# Tuning a minibinder against a 4Fe-4S ferredoxin

The target is a 4Fe-4S ferredoxin from Eubacteriales, possibly one domain of the full protein: MEKQKLPTEERFLQGPVAVVECVQEIPCNPCEAACPFGAIHVGEPITNLPVLSAEKCKGCGACVAKCPGMAIFVIDKSYSQTKGSVSFPYEYYPLPEVGSTVTVVNRQGEAVGNGKVLRVQNPVSFDHTPVVTVEVDLKLINEVRSMERRHS

The starting binder is a 67-residue helical miniprotein: SPEYKRYARELLDRLLDEREEYPKYRFLFGMAVKLTKRLIVAEGEREIIEIARELIVVLREIIRELQ

In silico complex, binder last:
């Protein structure tokens, strides 16, 4: 499995940017098709791992919504000395309210802290996959990849 | 019509629960989730049948992997 290349710290300081964590060499390319800026390349064969051109990325979250493996996130470390945000797919109802505090979890689903919901996006173009953006302490930014489910 | 959409919504809820329980198979469950969502909104008989056939293949792969 090939390690995915992260955006540079300089790019993180310029605004939100996608972080592609996919390591599955399977026939799959909806992330490439979803990006309106041509920032994600899979090419041929479609078993290639996706490669992000971070300089083209605008942080819109379309690829986050379209990845069936939930392996793409948007991270913004550009607006505060102590806080950052993580955008992740969240398909559980009820959706969190903007401004509320939620428990945030790592890739294993383990709680690692709290965060404030900044945005919930569910446009038609996201094909019924909401994307939630949560503000967290920067020390958590590399750990947080989702939030605790709200059942029922 | 409306009957199969109710069953598809129930399936979607179950797939979302199971996807959390089996992170090793999240791509398979993710494919099933997206197909089930397409089935819920599909309006043509041919489209519904094609989606359902593809969904059945993915569901059988999930069952095989969990056995």
């Amino acid at each position: 499995m090939e390690k995915q290349k992260l955006p540079t710290e300089e790019r993180f300081l310029q605004g939100p940017v996608a972080v592609v964590e996919c390591v599955q060499e399977i026939p799959c390319n909806p992330c490439e098709a979803a990006c309106p800026f041509g920032a994600i390349h899979v090419g041929e064969p479609i078993t290639n791992l996706p490669v992000l051109s971070a300089e083209k990325c605008k942080g819109c979250g379309a690829c986050v919504a379209k990845c069936p493996g939930m392996a793409i996130f948007v991270i913004d470390k550009s607006y505060s000395q102590t806080k950052g945000s993580v955008s992740f797919p969240y398909e559980y109802y009820p959706l969190p309210e903007v401004g509320s505090t939620v428990t945030v979890v790592n890739r294993q689903g383990e709680a690692v802290g709290n965060g404030k919901v900044l945005r919930v996006q569910n446009p038609v173009s996201f094909d019924h996959t909401p994307v939630v953006t949560v503000e967290v302490d920067l020390k958590l930014i590399n750990e947080v990849r989702s939030m605790e489910r709200r059942h029922s | 019509s409306p009957e199969y959409k109710r069953y598809a919504r129930e399936l979607l809820d179950r797939l979302l629960d199971e996807r959390e329980e089996y992170p090793k198979y999240r791509f398979l469950f993710g494919m099933a989730v997206k197909l089930t969502k397409r089935l819920i909104v599909a309006e043509g008989e041919r489209e519904i049948i094609e989606i359902a056939r593809e969904l059945i293949v993915v569901l059988r792969e999930i069952i095989r992997e969990l056995q």

The binder's first helix lies against the target's Met70, Glu91, Tyr92 and Arg149. Its second runs past the target's Ile26, the stretch from Ala65 to Gly69, and His128 and Thr129. Most of this site is loop.

Every structure and binding effect here is a computational prediction, not a measurement. Mutations are always in the binder, and each mutant is built on and compared with the current lead, the best design so far.

## Mutant 1: Leu16Met + Arg26Tyr + Gly30Arg + Met31Leu

Leu16 packs against the target's Tyr92, Arg26 against Gly69 and Met31 against Pro68, which Gly30 only grazes. This mutant's predicted grip is far looser than before. No reliable pose emerges. Arginine may crowd the space glycine left open, but any of the mutations could be responsible.

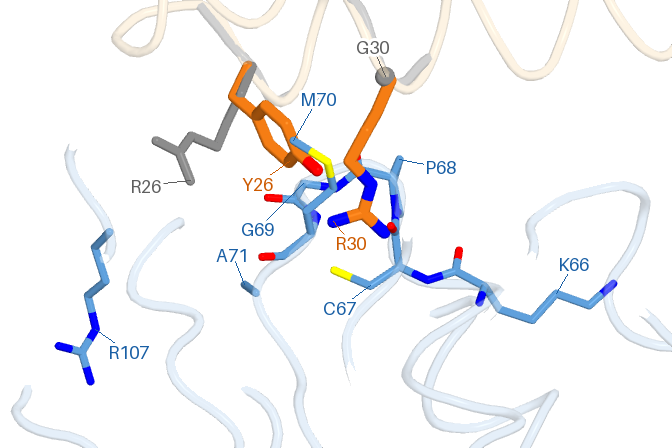
Arg26Tyr and Gly30Arg, laid onto the earlier pose near the target's Pro68, Gly69 and Met70, with old side chains gray, new ones orange and target residues blue. Dashes in these pictures mark polar contacts in a single prediction; the discussion ignores those that don't recur across predictions.

## Mutant 2: Glu20Trp

Glu20 hydrogen-bonds to the target's Tyr92 and packs against both it and Arg149. The prediction for Glu20Trp is reduced affinity. Its placement is uncertain, but a bulky, neutral ring is probably a poor substitute for a carboxylate between a hydroxyl and a positive charge.

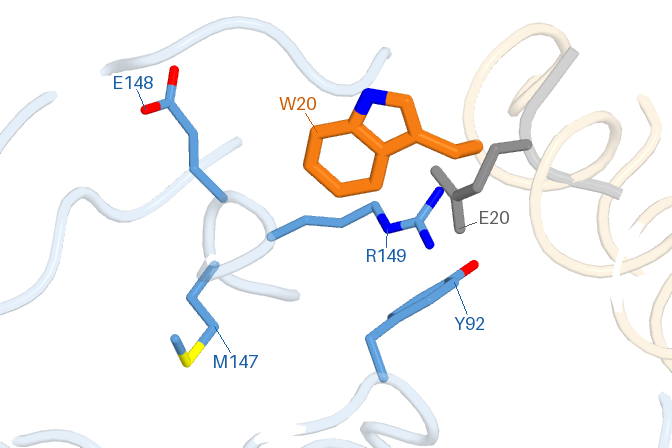
Glu20Trp with the target's Tyr92 and Arg149.

## Mutant 3: Arg19Tyr + Arg26Lys

Arg19 rests on the target's Met70 and forms a salt bridge with Glu91, while Arg26 touches Gly69. Following these mutations, the binder is predicted to bind much more weakly. The model finds no convincing arrangement. Tyrosine cannot make the salt bridge, a plausible cost, though the lysine may also contribute.

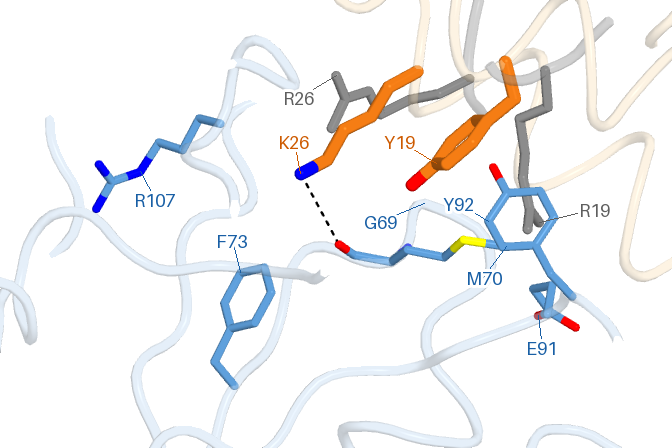
Arg19Tyr and Arg26Lys near the target's Gly69, Met70 and Glu91.

## Mutant 4: Phe27Trp

Phe27 lies on the target's Gln24, Ile26, Pro68 and Gly69. With tryptophan in place, the binder is predicted to bind more tightly, and this becomes the current lead. Trp27 gives up Pro68 in this model but keeps the others and reaches Cys22 and Ala71. The larger ring likely covers more of this mostly nonpolar patch.

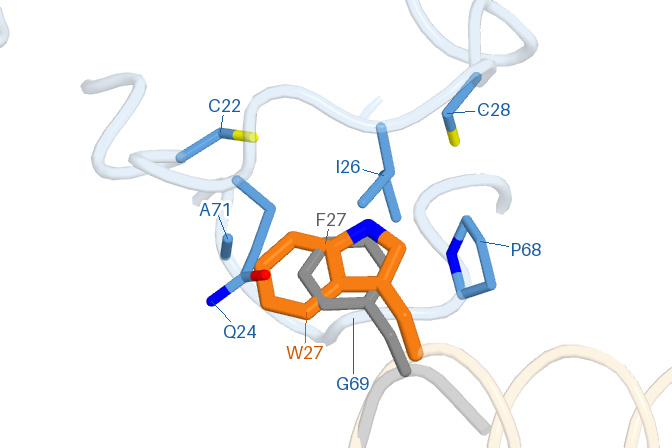
Phe27Trp among the target's Cys22, Gln24, Ile26, Pro68, Gly69 and Ala71.

## Mutant 5: Glu20Gln + Lys37Arg

Glu20 bonds to the target's Tyr92. Lys37 forms a salt bridge with Glu91, packs against His128 and hydrogen-bonds to its backbone. The modelled grip is much looser. Arg37 preserves lysine's contacts, while Gln20 leaves Tyr92 for a hydrogen bond to Arg149. That casts suspicion on the glutamine, although neither mutation is tested alone.

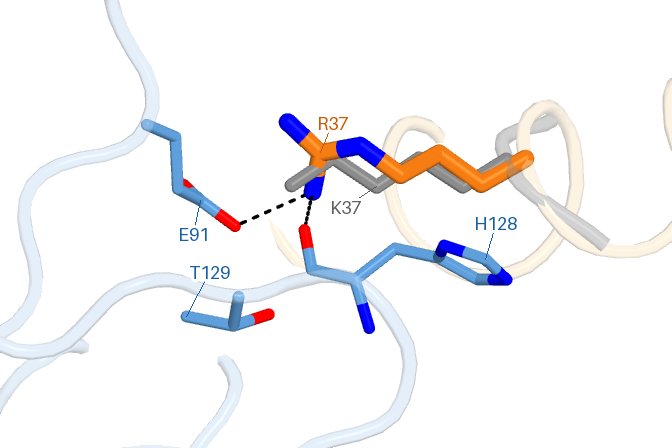
Lys37Arg with the target's Glu91, His128 and Thr129.

## Mutant 6: Leu35Pro

Leu35, in the second helix, has no lasting contact with the target. Leu35Pro is predicted to be strongly affinity-reducing. Proline makes no contact either, but Glu20 stops packing on the target's Tyr92, and Lys34 on Pro68. Lacking a backbone NH, proline probably distorts the helix that presents the binding residues.

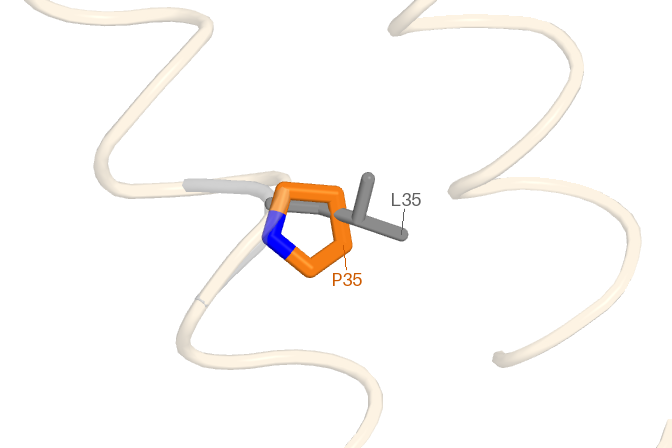
Leu35Pro, with no target residue close enough to draw.

## Mutant 7: Leu16Ile + Arg26Lys + Lys34Arg + Lys37Glu

In the current lead, Leu16 touches the target's Glu91 and Tyr92, Arg26 touches Gly69 and Met70, and Lys37 pairs with Glu91. Lys34 lies across Lys66 and Pro68, hydrogen-bonding to Thr129 and the Ala65 backbone. After these changes, computed binding is far weaker, with no trustworthy pose. Putting an acid beside the target's Glu91 is the obvious suspect, but it is not isolated.

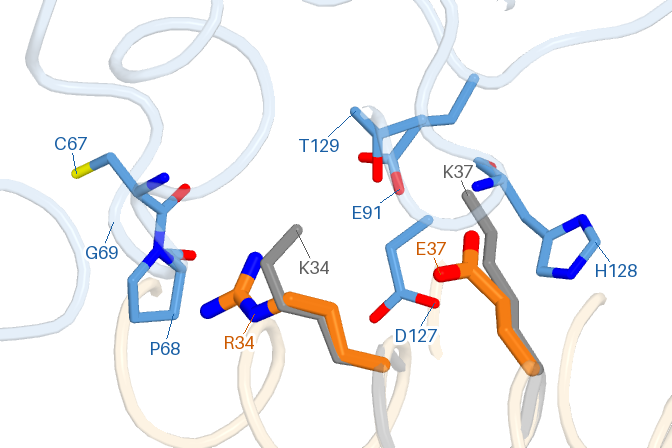
Lys34Arg and Lys37Glu, laid onto the earlier pose near the target's Pro68, Glu91, His128 and Thr129.

## Mutant 8: Arg19Met + Lys34Trp

Arg19 pairs with the target's Glu91, and Lys34 bonds to Ala65 and Thr129. Once both are replaced, the binder is expected to bind more loosely. Met19 keeps only Met70 and Trp34 only Pro68. Elsewhere, Glu20 swaps Tyr92 for a salt bridge with Arg149, Arg26 leaves Gly69, and the binder's Pro23 meets Gln108. Nonpolar packing apparently cannot make up for the lost polar bonds.

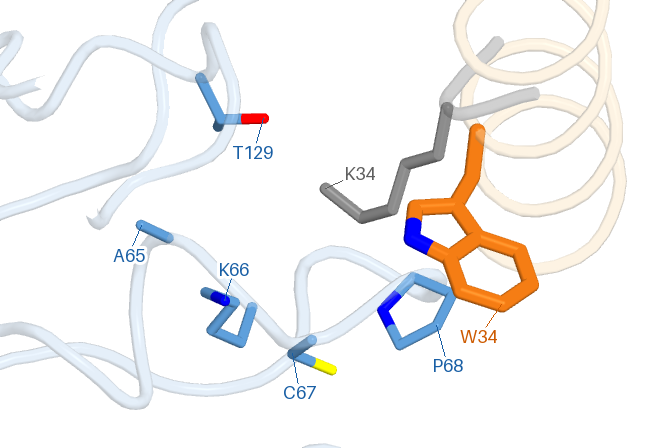
Lys34Trp with the target's Ala65, Lys66, Pro68 and Thr129.

## Mutant 9: Arg19Val + Val41Tyr

Arg19 contacts the target's Met70 and Glu91, and Val41 sits against His128. This mutant's predicted hold is looser than the lead's. Val19 retains Met70 without the salt bridge, and Tyr41 stays on His128. The binder's Lys34 picks up Glu91 and Lys37 picks up Thr129, but Glu20 loses Tyr92 and Trp27 loses Gly69. Arginine's charge may again be missed, though tyrosine could share the blame.

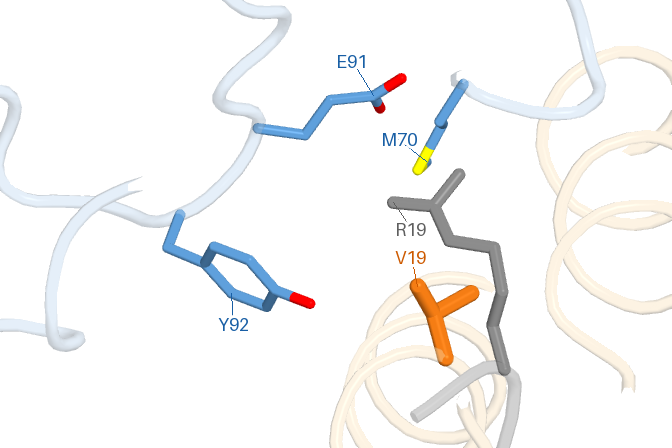
Arg19Val with the target's Met70, Glu91 and Tyr92.

## Mutant 10: Lys37Phe

Lys37 links the target's Glu91 and His128. Lys37Phe is computed to lower affinity sharply. Phe37 still packs against His128 but loses both the salt bridge and the backbone hydrogen bond. Leu16 also leaves Glu91, which now pairs with the binder's Lys34. This single mutation suggests that lysine's charged tip matters more than its packing.

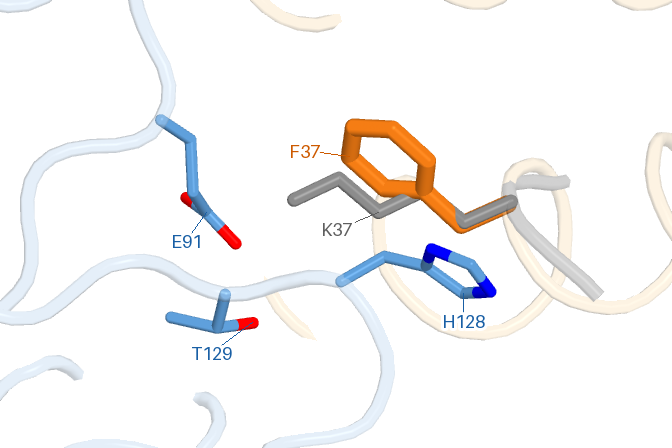
Lys37Phe beside the target's Glu91, His128 and Thr129.

## Mutant 11: Arg19His + Glu20Arg + Arg38Met + Val41Thr

Arg19 pairs with the target's Glu91, Glu20 bonds to Tyr92, Arg38 brushes Asp127 and Val41 touches His128. Following these mutations, predicted binding is much weaker, and the binder has no dependable position. Losing charge at 19 and putting a positive one near the target's Arg149 could both hurt, but the effects cannot be separated.

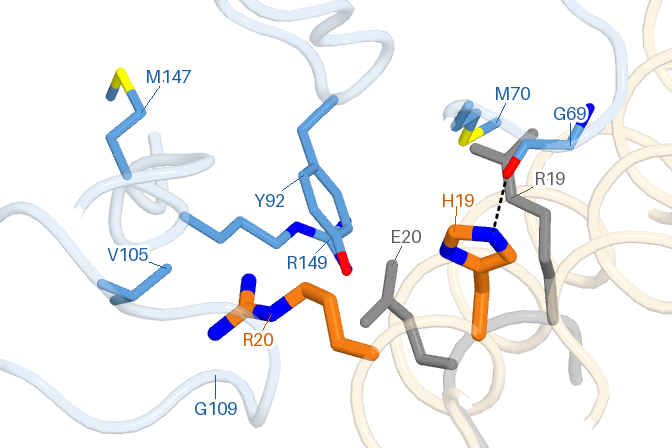
Arg19His and Glu20Arg near the target's Met70, Tyr92 and Arg149.

## Mutant 12: Leu16Lys + Gly30Leu

Leu16 packs against the target's Glu91 and Tyr92, while Gly30 just reaches Pro68. With both changes adopted, the binder is modelled as binding far more loosely. No clear pose results. Leucine may be too large for position 30, or lysine a poor match for the tyrosine ring.

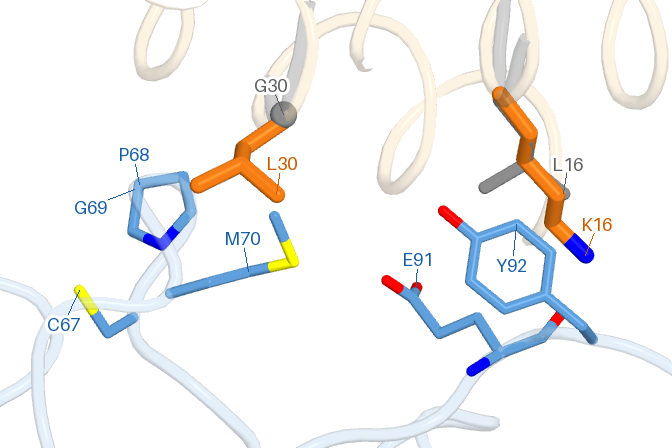
Leu16Lys and Gly30Leu, laid onto the earlier pose near the target's Pro68, Glu91 and Tyr92.

## Mutant 13: Val33Ile + Ile51Asn

Val33 makes glancing contact with the target's Glu91, and Ile51, in the third helix, has no steady contact. The predicted grip tightens, making this the current lead. Neither position gains a contact. Instead, the binder's Arg38 forms a salt bridge with Asp127, while Leu16 stops packing on Glu91 and Glu20 on Tyr92. A small shift in the helices may be responsible, but neither mutation can be credited alone.

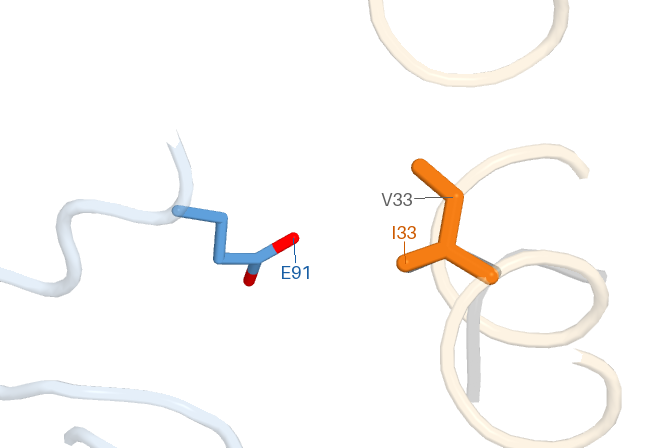
Val33Ile beside the target's Glu91.

## Mutant 14: Leu16Ala + Arg26Glu

Leu16 rests on the target's Tyr92, and Arg26 on Gly69 and Met70. The pair is predicted to be heavily affinity-reducing. Without a credible pose, the cause is open: alanine offers less packing surface, while glutamate shortens position 26 and reverses its charge.

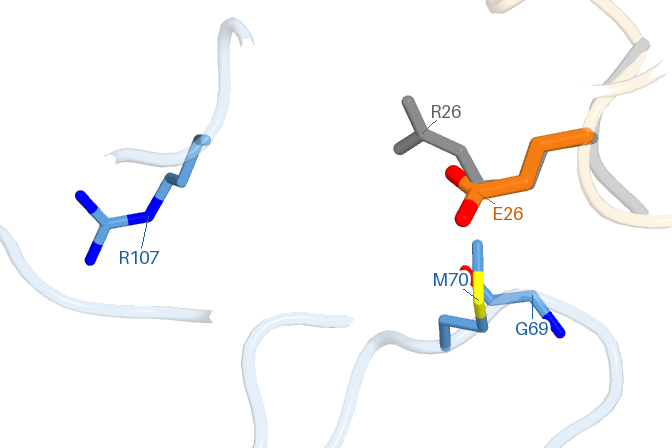
Arg26Glu, laid onto the earlier pose near the target's Gly69, Met70 and Arg107.

## Mutant 15: Asp17Met + Glu20Ile

Asp17 forms a salt bridge with the target's Arg149, and Glu20 hydrogen-bonds to Tyr92. After these mutations, the binder is expected to bind more weakly. Met17 makes no stable contact, and Ile20 merely packs against Tyr92. The binder's Arg26 trades Met70 for a hydrogen bond to the Gly69 backbone. This corner of the target seems to prefer acids to nonpolar side chains.

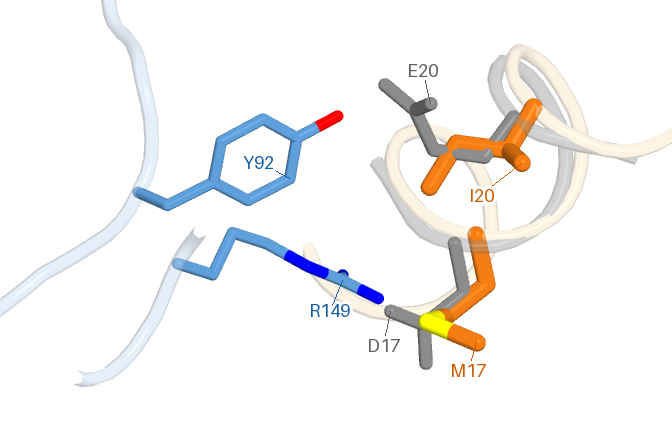
Glu20Ile and Asp17Met with the target's Tyr92 and Arg149.

## Mutant 16: Lys37Ala

Lys37 still engages the target's Glu91 and His128. With alanine there, predicted binding is far looser, and the pose becomes unreliable. Like phenylalanine, alanine can make neither polar bond, which supports the idea that those bonds anchor the second helix.

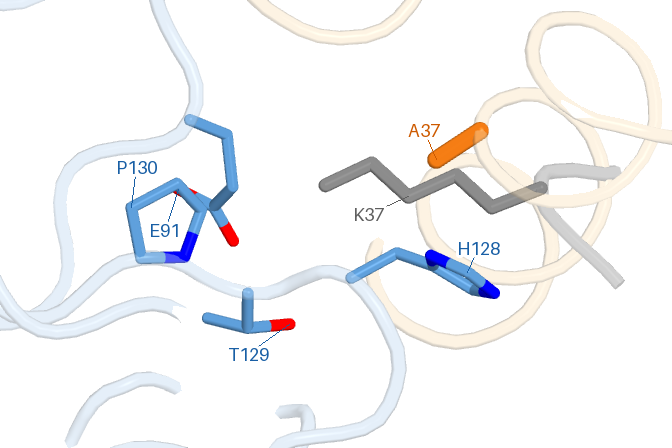
Lys37Ala near the target's Glu91, His128, Thr129 and Pro130.

## Mutant 17: Glu3Ala + Ala8Met + Glu18Asp + Leu39Ile

None of these residues is in regular contact with the target. The mutant's computed grip is tighter, and it becomes the current lead. The new side chains also stay off the target, though Glu20 regains its packing against Tyr92. The contacts explain little here, and any effect on the binder's own fold is a guess.

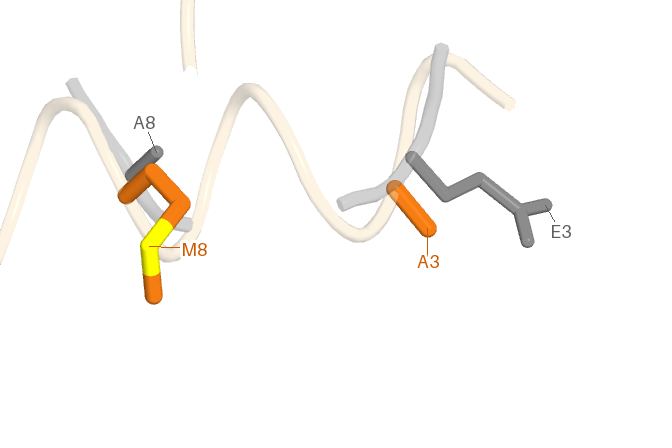
Glu3Ala and Ala8Met, with no target residue near enough to draw.

## Mutant 18: Lys34Glu

Lys34 spans the target's Lys66 and Pro68 and bonds to Ala65 and Thr129. The prediction for Lys34Glu is a large loss of affinity. Glu34 keeps only the Thr129 bond and sits close to the target's acidic Glu91 and Asp127. Other contacts shuffle, with the binder's Glu20 losing its salt bridge to Arg149. Charge repulsion probably adds to the cost of losing lysine's contacts.

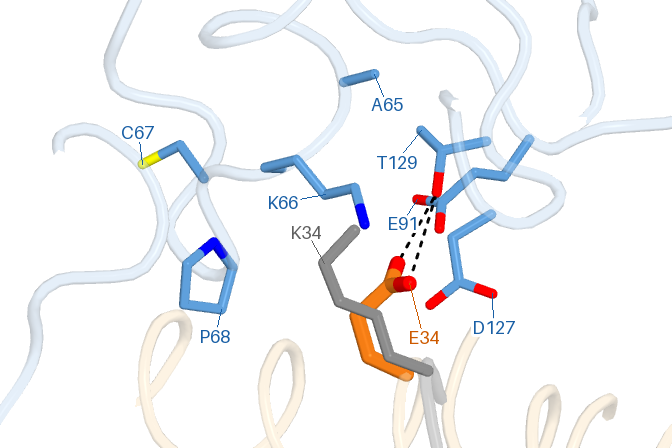
Lys34Glu among the target's Ala65, Pro68, Glu91, Asp127 and Thr129.

## Mutant 19: Leu16Glu + Glu20Val + Lys34Pro + Lys37Ala

Leu16 and Glu20 meet the target's Tyr92, with Glu20 also pairing with Arg149. Lys34 holds Ala65 and Thr129, and Lys37 holds Glu91 and His128. Following these mutations, the binder is predicted to bind far more weakly. It also adopts a different pose: Glu16 pairs with the target's Lys58, Pro34 touches the target's Pro16 and Gly59, and Ala37 touches the target's Phe37 and Lys58. Val20 has no steady partner. The original site has probably lost too many anchors.

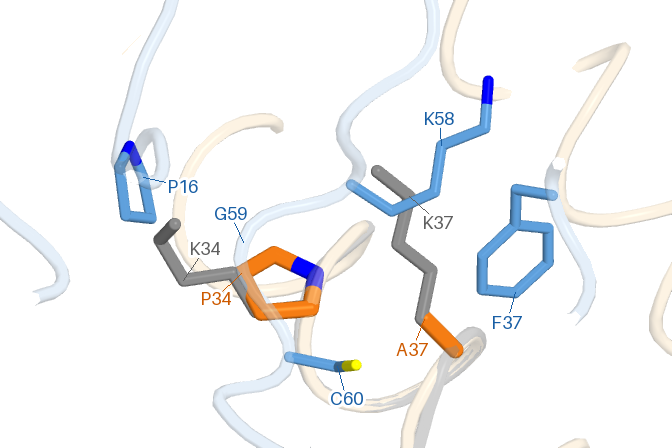
Lys34Pro and Lys37Ala, with the old binder laid onto the new pose near the target's Pro16, Phe37, Lys58 and Gly59.

## The best design

Mutant 17 is the best overall, carrying Glu3Ala + Ala8Met + Glu18Asp + Phe27Trp + Val33Ile + Leu39Ile + Ile51Asn. It is predicted to bind far better than the start, with a confidently modelled interface.

Its sequence is: SPAYKRYMRELLDRLLDDREEYPKYRWLFGMAIKLTKRIIVAEGEREIIENARELIVVLREIIRELQ

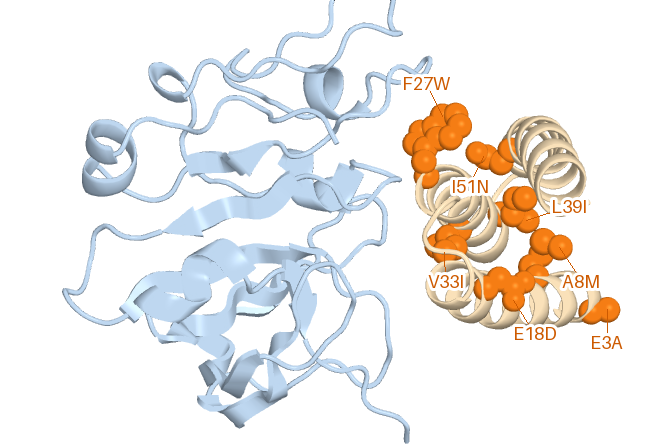
The final complex, with the target pale blue, the binder pale orange and side chains that differ from the start as orange spheres.

## What this target wants

The predictions favor lysines at binder positions 34 and 37, reaching the target's Ala65 and Thr129, and its Glu91 and His128, respectively. Single mutations support both. They also favor tryptophan at 27, which in the final model covers the target's Ile26, Cys28 and Pro68, and glutamate at 20, facing Tyr92 and Arg149.

The evidence elsewhere comes from combined mutations. It favors keeping Asp17 against the target's Arg149, Arg19 against Glu91 and Arg38 against Asp127. Packing comes from Leu16 on the target's Tyr92, Arg26 on Gly69 and Met70, Met31 on Pro68 and Val41 on His128.

The predictions argue against acids at 34 or 37, nonpolar replacements for the charged anchors, proline within the second helix, and possibly bulk at 30. Even conservative swaps appear in poorly faring mutants, so the favored approach is to preserve the polar network, enlarge the ring at 27 and explore positions at or beyond the edge of the interface.